Editing a minibinder against a bacterial peptidyl-prolyl cis-trans isomerase

Target isomerase: MGKAIQFEDLRPGNGPTAERGHTVTIRYTGFLNRGDKFQENITATFRLGSREVIPGLAYGVEGMRVGGLRRVRVGPHLAYGAAGVPGLIPPNAVLIFEVELLETEEP

Starting binder: DYEYDYKYYENDLDYFIAEKGFPYVPEIFKEFLKENGISEENKANYLGHSFYEYFSKKAEEKFKELNQ

All structures and binding effects here are computed rather than measured, and may be mistaken.

Round 1. Problem: How does F22→L, in the binder's first helix, change affinity for the target? Solution: It probably raises it. Phenylalanine lies against target A79, Y80 and G81, whereas leucine touches only Y80. Binder H49 also gains contact with target E52. The smaller hydrophobic side chain may fit more comfortably beside this target loop. L22 joins the baseline, the best design so far.

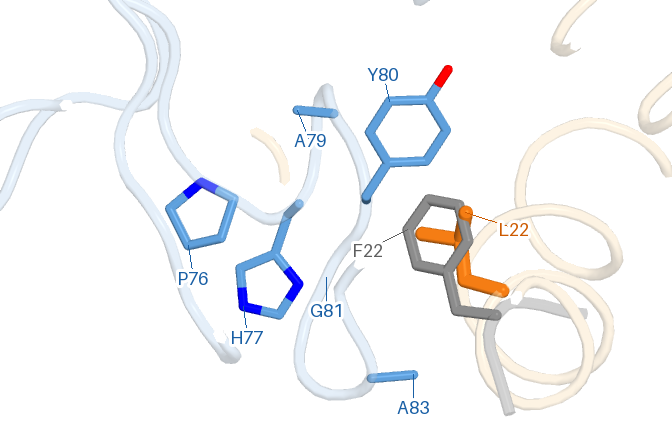
F22→L near target A79, Y80 and G81, with the old side chain gray, the new one orange and target residues blue. Each close-up shows one of several predicted models, with close polar atoms joined by dashes; some don't hold up in repeat predictions, and the text doesn't count them.

Round 2. Problem: Is binding diminished by G48→T, in the loop between the binder's second and third helices? Solution: No; it is predicted to be enhanced. Threonine keeps glycine's backbone hydrogen bond with target I54, adds a hydrogen bond to target Q39, and nestles against target Y28, I54 and F97. Its methyl and hydroxyl groups seem to suit this partly hydrophobic, partly polar pocket, outweighing the loss of backbone bonds from binder 48 to target Y80 and from binder L47 to target Y28 and Q39. T48 is carried forward.

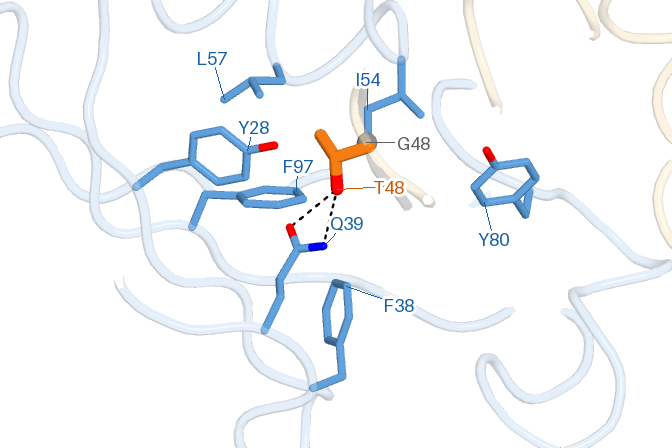
G48→T among target Y28, Q39, I54 and F97.

Round 3. Problem: Estimate whether N45→K, in the binder's second helix, improves, impairs, or maintains binding. Solution: It likely impairs it greatly. Asparagine rests on target I42, which lysine only grazes. Binder E10 also loses target Y59, and binder H49 trades contact with target E52 for a hydrogen bond to target Y28. These shifts do not clearly explain so large a drop. The baseline stands.

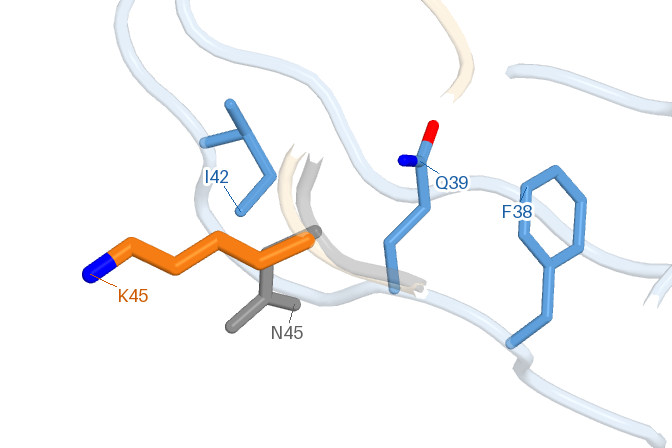
N45→K beside target F38, Q39 and I42.

Round 4. Problem: How do D5→T, K43→V, T48→D and E53→L together change affinity? Solution: They probably lower it. Binder D48 hydrogen-bonds to target Y28, Q39 and Y80 but gives up threonine's hold on target I54 and F97; burying a charge there may be costly. Binder V43 largely withdraws from target L88, T5 loses a faint contact with target M1, and L53 still meets target E52. No single edit can be blamed, and none is kept.

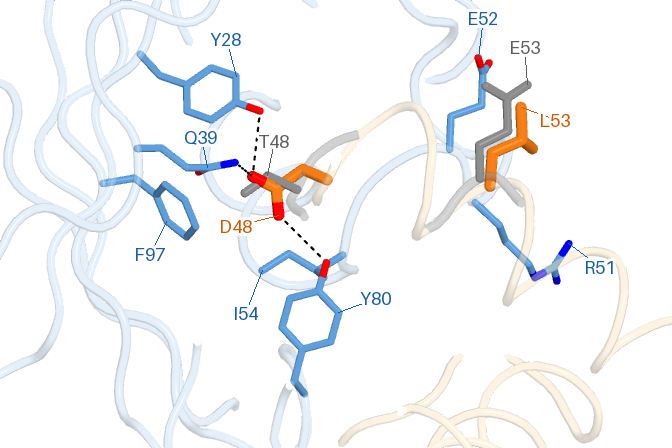
T48→D and E53→L with target Y28, Q39, E52 and Y80.

Round 5. Problem: Is binding diminished in the variant with L22→W, T48→V, E53→N and S56→Q? Solution: Yes, sharply, according to the prediction. The binder cannot be placed reliably, so its new contacts are unknown. Tryptophan might crowd target Y80, and valine lacks the hydroxyl that threonine can offer target Q39, but both explanations are conjecture. The baseline is unchanged.

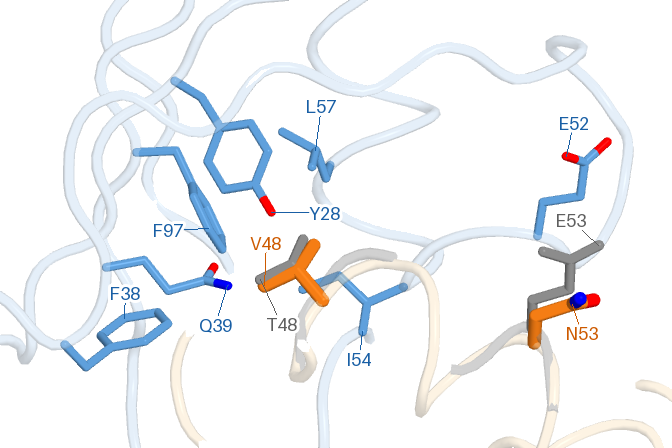
T48→V and E53→N with target Y28, Q39, E52 and I54.

Round 6. Problem: Estimate whether D1→K, at the binder's N-terminus, improves, impairs, or maintains binding. Solution: It likely maintains it. Either residue merely brushes target F7 and E8, which may be why reversing the charge matters little. D1 stays.

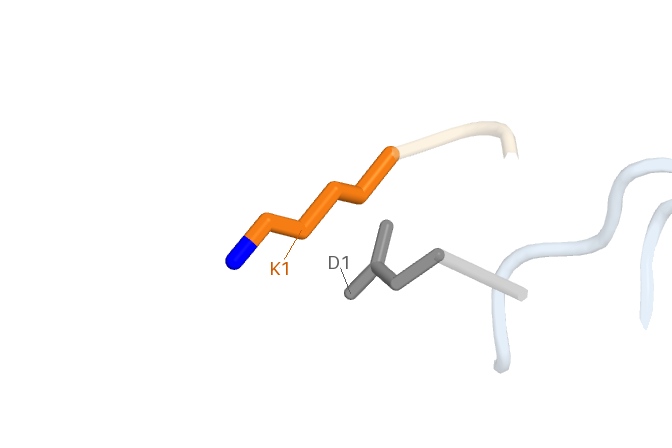
D1→K, with the old binder overlaid on the new pose and no target residue near enough to draw.

Round 7. Problem: How does E3→D, in the binder's opening loop, change affinity? Solution: It probably leaves it about unchanged. The shorter acid loses a salt bridge to target K3 and contact with target Q6, suggesting that these peripheral interactions contribute little. E3 stays.

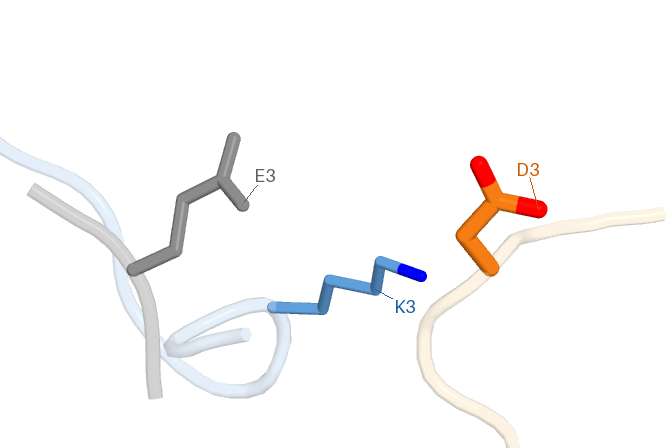
E3→D near target K3, with the old binder overlaid on the new pose.

Round 8. Problem: Is binding diminished in the variant with D12→E, P26→G, L47→I and E53→H? Solution: No; it is modelled as enhanced. In the binder's second helix, I47 sits against target F38, Y80 and V85, where leucine reached F38, V85, L88 and I89. In the third helix, H53 keeps contact with target E52 while removing an acid from beside that acid. Binder G26 nearly loses target P86, and position 12 has no stable contact either way. Reduced repulsion and a better hydrophobic fit are plausible causes, though neither is isolated. All four edits enter the baseline.

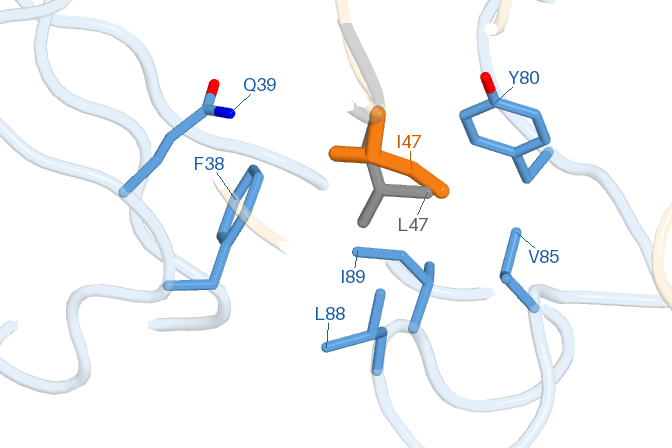
L47→I among target F38, Y80, V85, L88 and I89.

Round 9. Problem: Estimate whether the binder loop edits K7→S, Y9→V, E10→D and H49→G improve, impair, or maintain binding. Solution: They likely impair it. Glycine removes the ring that lay against target A44, F46, E52 and V53. Binder V9 loses a hydrogen bond to target H77, D10 loses the salt bridge to target R20 and hydrogen bond to target Y59, and S7 loses a faint touch on target M1. Several of these losses could contribute. The baseline stands.

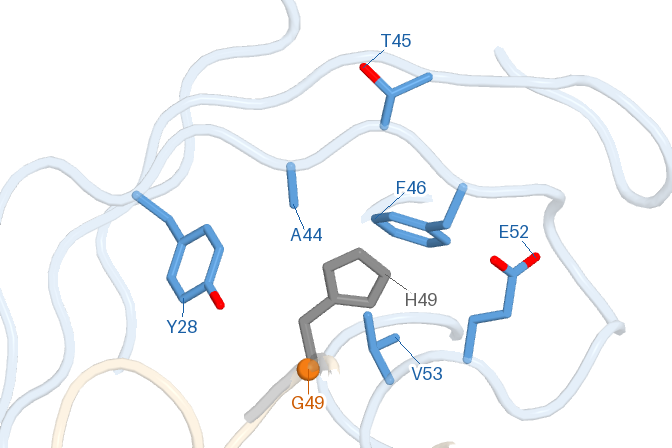
H49→G near target A44, F46, E52 and V53.

Round 10. Problem: How do Y8→L, F51→L, Y52→W and S56→F change affinity? Solution: They probably lower it substantially. In the binder's third helix, L51 scarcely reaches target Y80, on which phenylalanine rested. W52 adds hydrogen bonds to target V53 and Y80 but leaves target R51, while F56 replaces serine's hydrogen bond to the R51 backbone with packing. Binder L8 loses target A4, and binder Y9 and E10 lose their bonds to target H77 and R20. The original side chains appear to fit better as a set, and they remain.

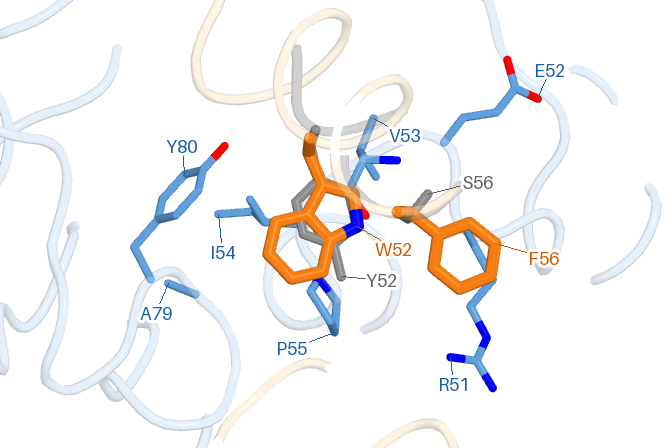
Y52→W and S56→F with target R51, V53, P55 and Y80.

Round 11. Problem: Is binding diminished in the I47→T variant? Solution: Yes, it is predicted to be diminished. Threonine keeps the backbone hydrogen bond to target Y80 and adds a hydrogen bond to target Q39, but loses isoleucine's packing against target F38, Y80 and V85. Covering this hydrophobic patch seems worth more than the extra polar bond. I47 stays.

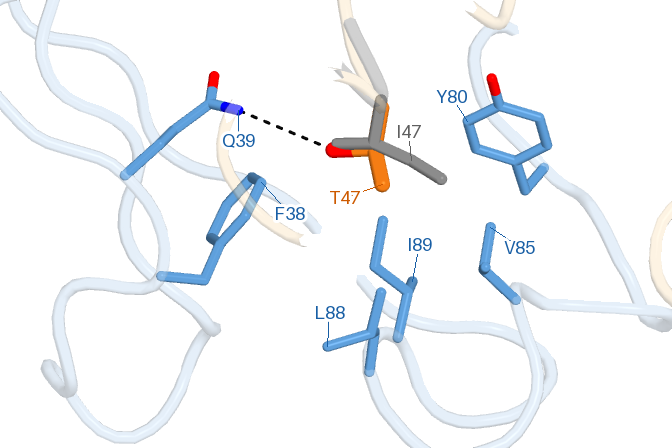
I47→T among target F38, Q39, Y80 and V85.

Round 12. Problem: Estimate whether Y6→H, in the binder's opening loop, improves, impairs, or maintains binding. Solution: It likely maintains it. Neither ring makes lasting contact with the target, so there seems little to gain or lose. Y6 stays.

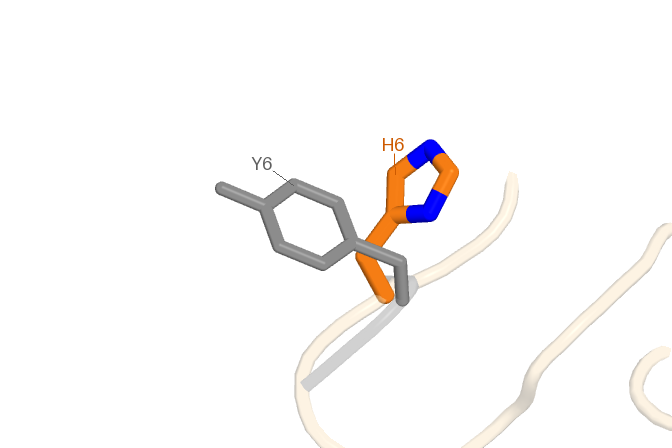
Y6→H, with no target residue near enough to draw.

Round 13. Problem: How do K7→E, K43→A, N45→K and H53→K change affinity? Solution: They probably leave it much the same. Binder K53 adds a salt bridge to target E52 and E7 settles against target M1, while binder A43 and K45 loosen contact with target L88 and I42, respectively. The effects may cancel, or each may be small. None is carried forward.

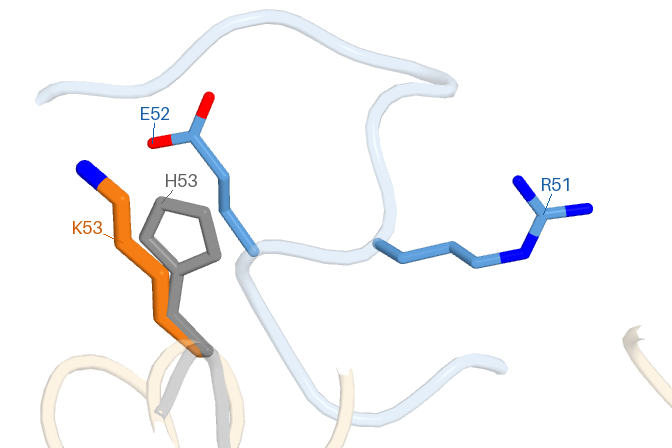
H53→K beside target R51 and E52.

Round 14. Problem: Is binding diminished in the variant with L13→I, G26→F, T48→V and H53→Y? Solution: Yes, it is expected to fall steeply. No trustworthy bound arrangement emerges, so contacts cannot explain why. T48→V also appears in round 5, which casts suspicion on removing that hydroxyl, but other edits accompany it both times. The baseline stands.

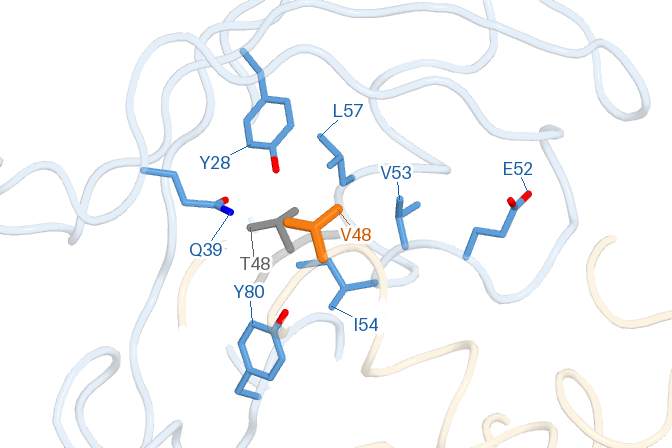
T48→V near target Y28, Q39, I54 and Y80.

Round 15. Problem: Estimate whether K7→F, Y8→L, A44→G and I47→V improve, impair, or maintain binding. Solution: They likely maintain it. Binder V47 still covers target F38, Y80 and V85 and also reaches L88. Valine resembles threonine in shape, so the contrast with round 11 suggests that hydrophobicity matters here. Binder G44 keeps its backbone hydrogen bond to target Q39. Binder F7 gains target A4 and L78, as L8 loses target A4 and H77. The baseline is unchanged.

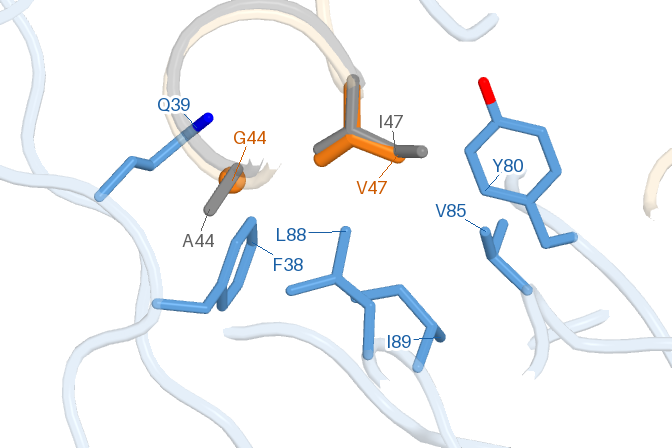
I47→V and A44→G with target F38, Q39, Y80, V85 and L88.

Round 16. Problem: How does N45→K alone change the affinity of the present baseline? Solution: It probably leaves it about unchanged. Lysine again only skims target Q39 and I42, while binder I47 gains target L88. The same edit carries a large predicted penalty in round 3, so its effect apparently depends on the surrounding binder sequence, beyond the weakened contact with target I42. N45 stays.

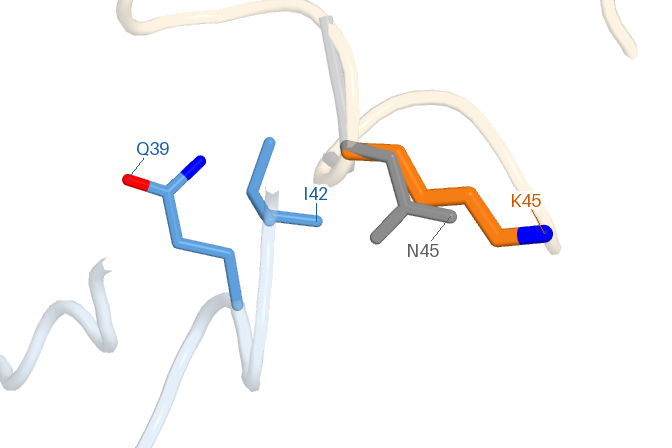
N45→K beside target Q39 and I42.

Round 17. Problem: Is binding diminished in the variant with D1→E, N11→D, V25→P and H53→F? Solution: Yes, the computed loss is large. Binder position 25 shifts from target Y80 to A83, and binder L22 also loses target Y80. Proline lacks a backbone NH and may distort the first helix, though it is not tested alone. A new salt bridge from binder D11 to target R51 does not compensate. Binder F53 still meets target E52, and E1 makes no stable contact. None is kept.

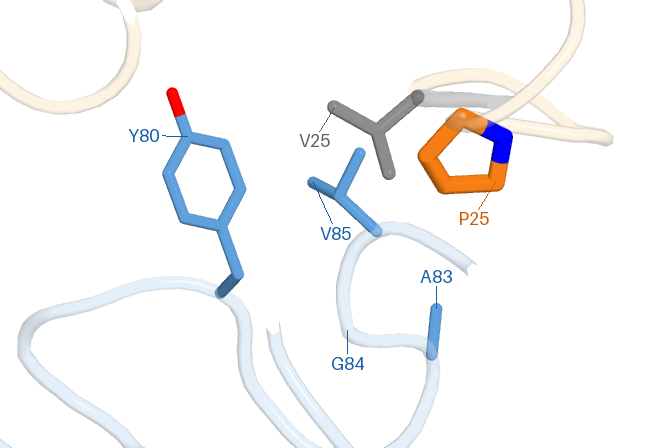
V25→P near target Y80, A83, G84 and V85.

Round 18. Problem: Estimate whether L22→F improves, impairs, or maintains binding. Solution: It likely impairs it greatly. Phenylalanine again spreads across target A79, Y80 and G81, where leucine touches only Y80. This agrees with round 1: the ring reaches more residues but seemingly fits this loop less well. L22 stays.

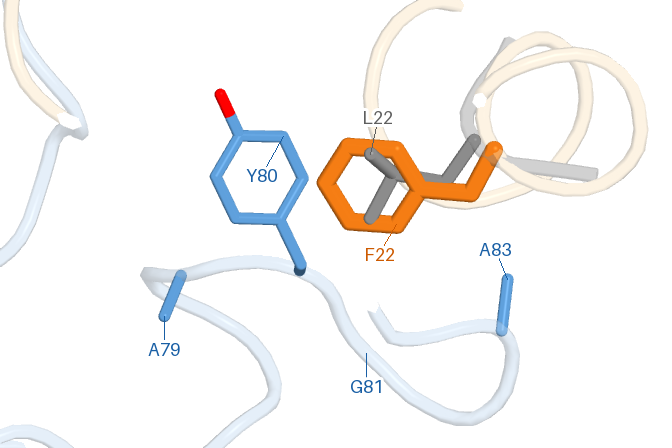
L22→F beside target A79, Y80 and G81.

Round 19. Problem: How does N42→E, in the binder's second helix, change affinity? Solution: It probably leaves it much the same. Neither side chain engages the target steadily, and contact with target L88 simply passes from binder K43 to binder A44 and I47. N42 stays.

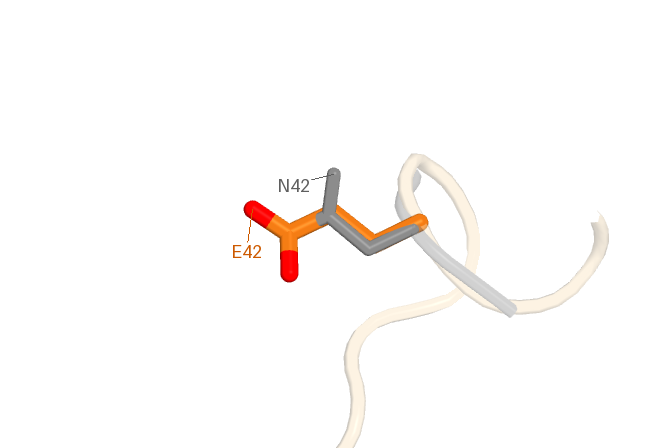
N42→E, with no target residue near enough to draw.

The best design is the baseline from round 8, carrying D12→E, F22→L, P26→G, L47→I, G48→T and E53→H. It is predicted to bind far better than the start, with a confidently modelled interface.

Final binder: DYEYDYKYYENELDYFIAEKGLPYVGEIFKEFLKENGISEENKANYITHSFYHYFSKKAEEKFKELNQ

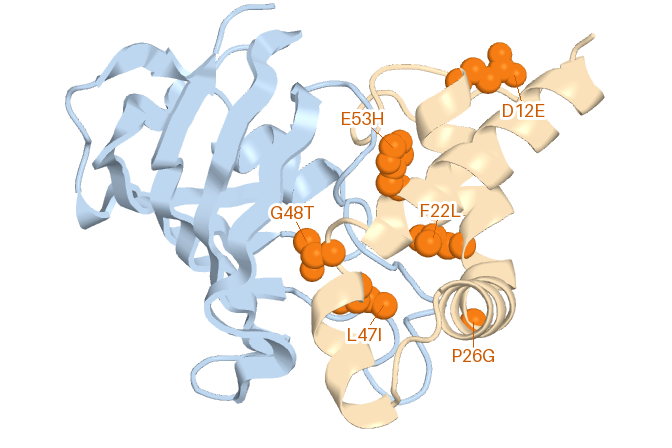
The final complex, with the target pale blue, the binder pale orange and side chains that differ from the start as orange spheres.

The predictions favor an interface centred on binder positions 47 and 48: a branched hydrophobic residue at 47, isoleucine or perhaps valine, against target F38, Y80 and V85, and threonine at 48, packing among target Y28, I54 and F97 while hydrogen-bonding to target Q39. Beside target Y80, they prefer leucine at binder 22. Combined edits give weaker support for keeping binder V25, F51 and Y52 around target Y80, binder H49 against target F46 and V53, binder Y9, E10 and S56 in their polar contacts, and histidine or lysine at binder 53 beside target E52.

They disfavor phenylalanine at binder 22, polar threonine at 47 and glycine at 48. Less certainly, they argue against aspartate or valine at 48 and proline at 25, while lysine at 45 is risky in some sequences. Single edits at peripheral binder positions 1, 3, 6 and 42 make little predicted difference.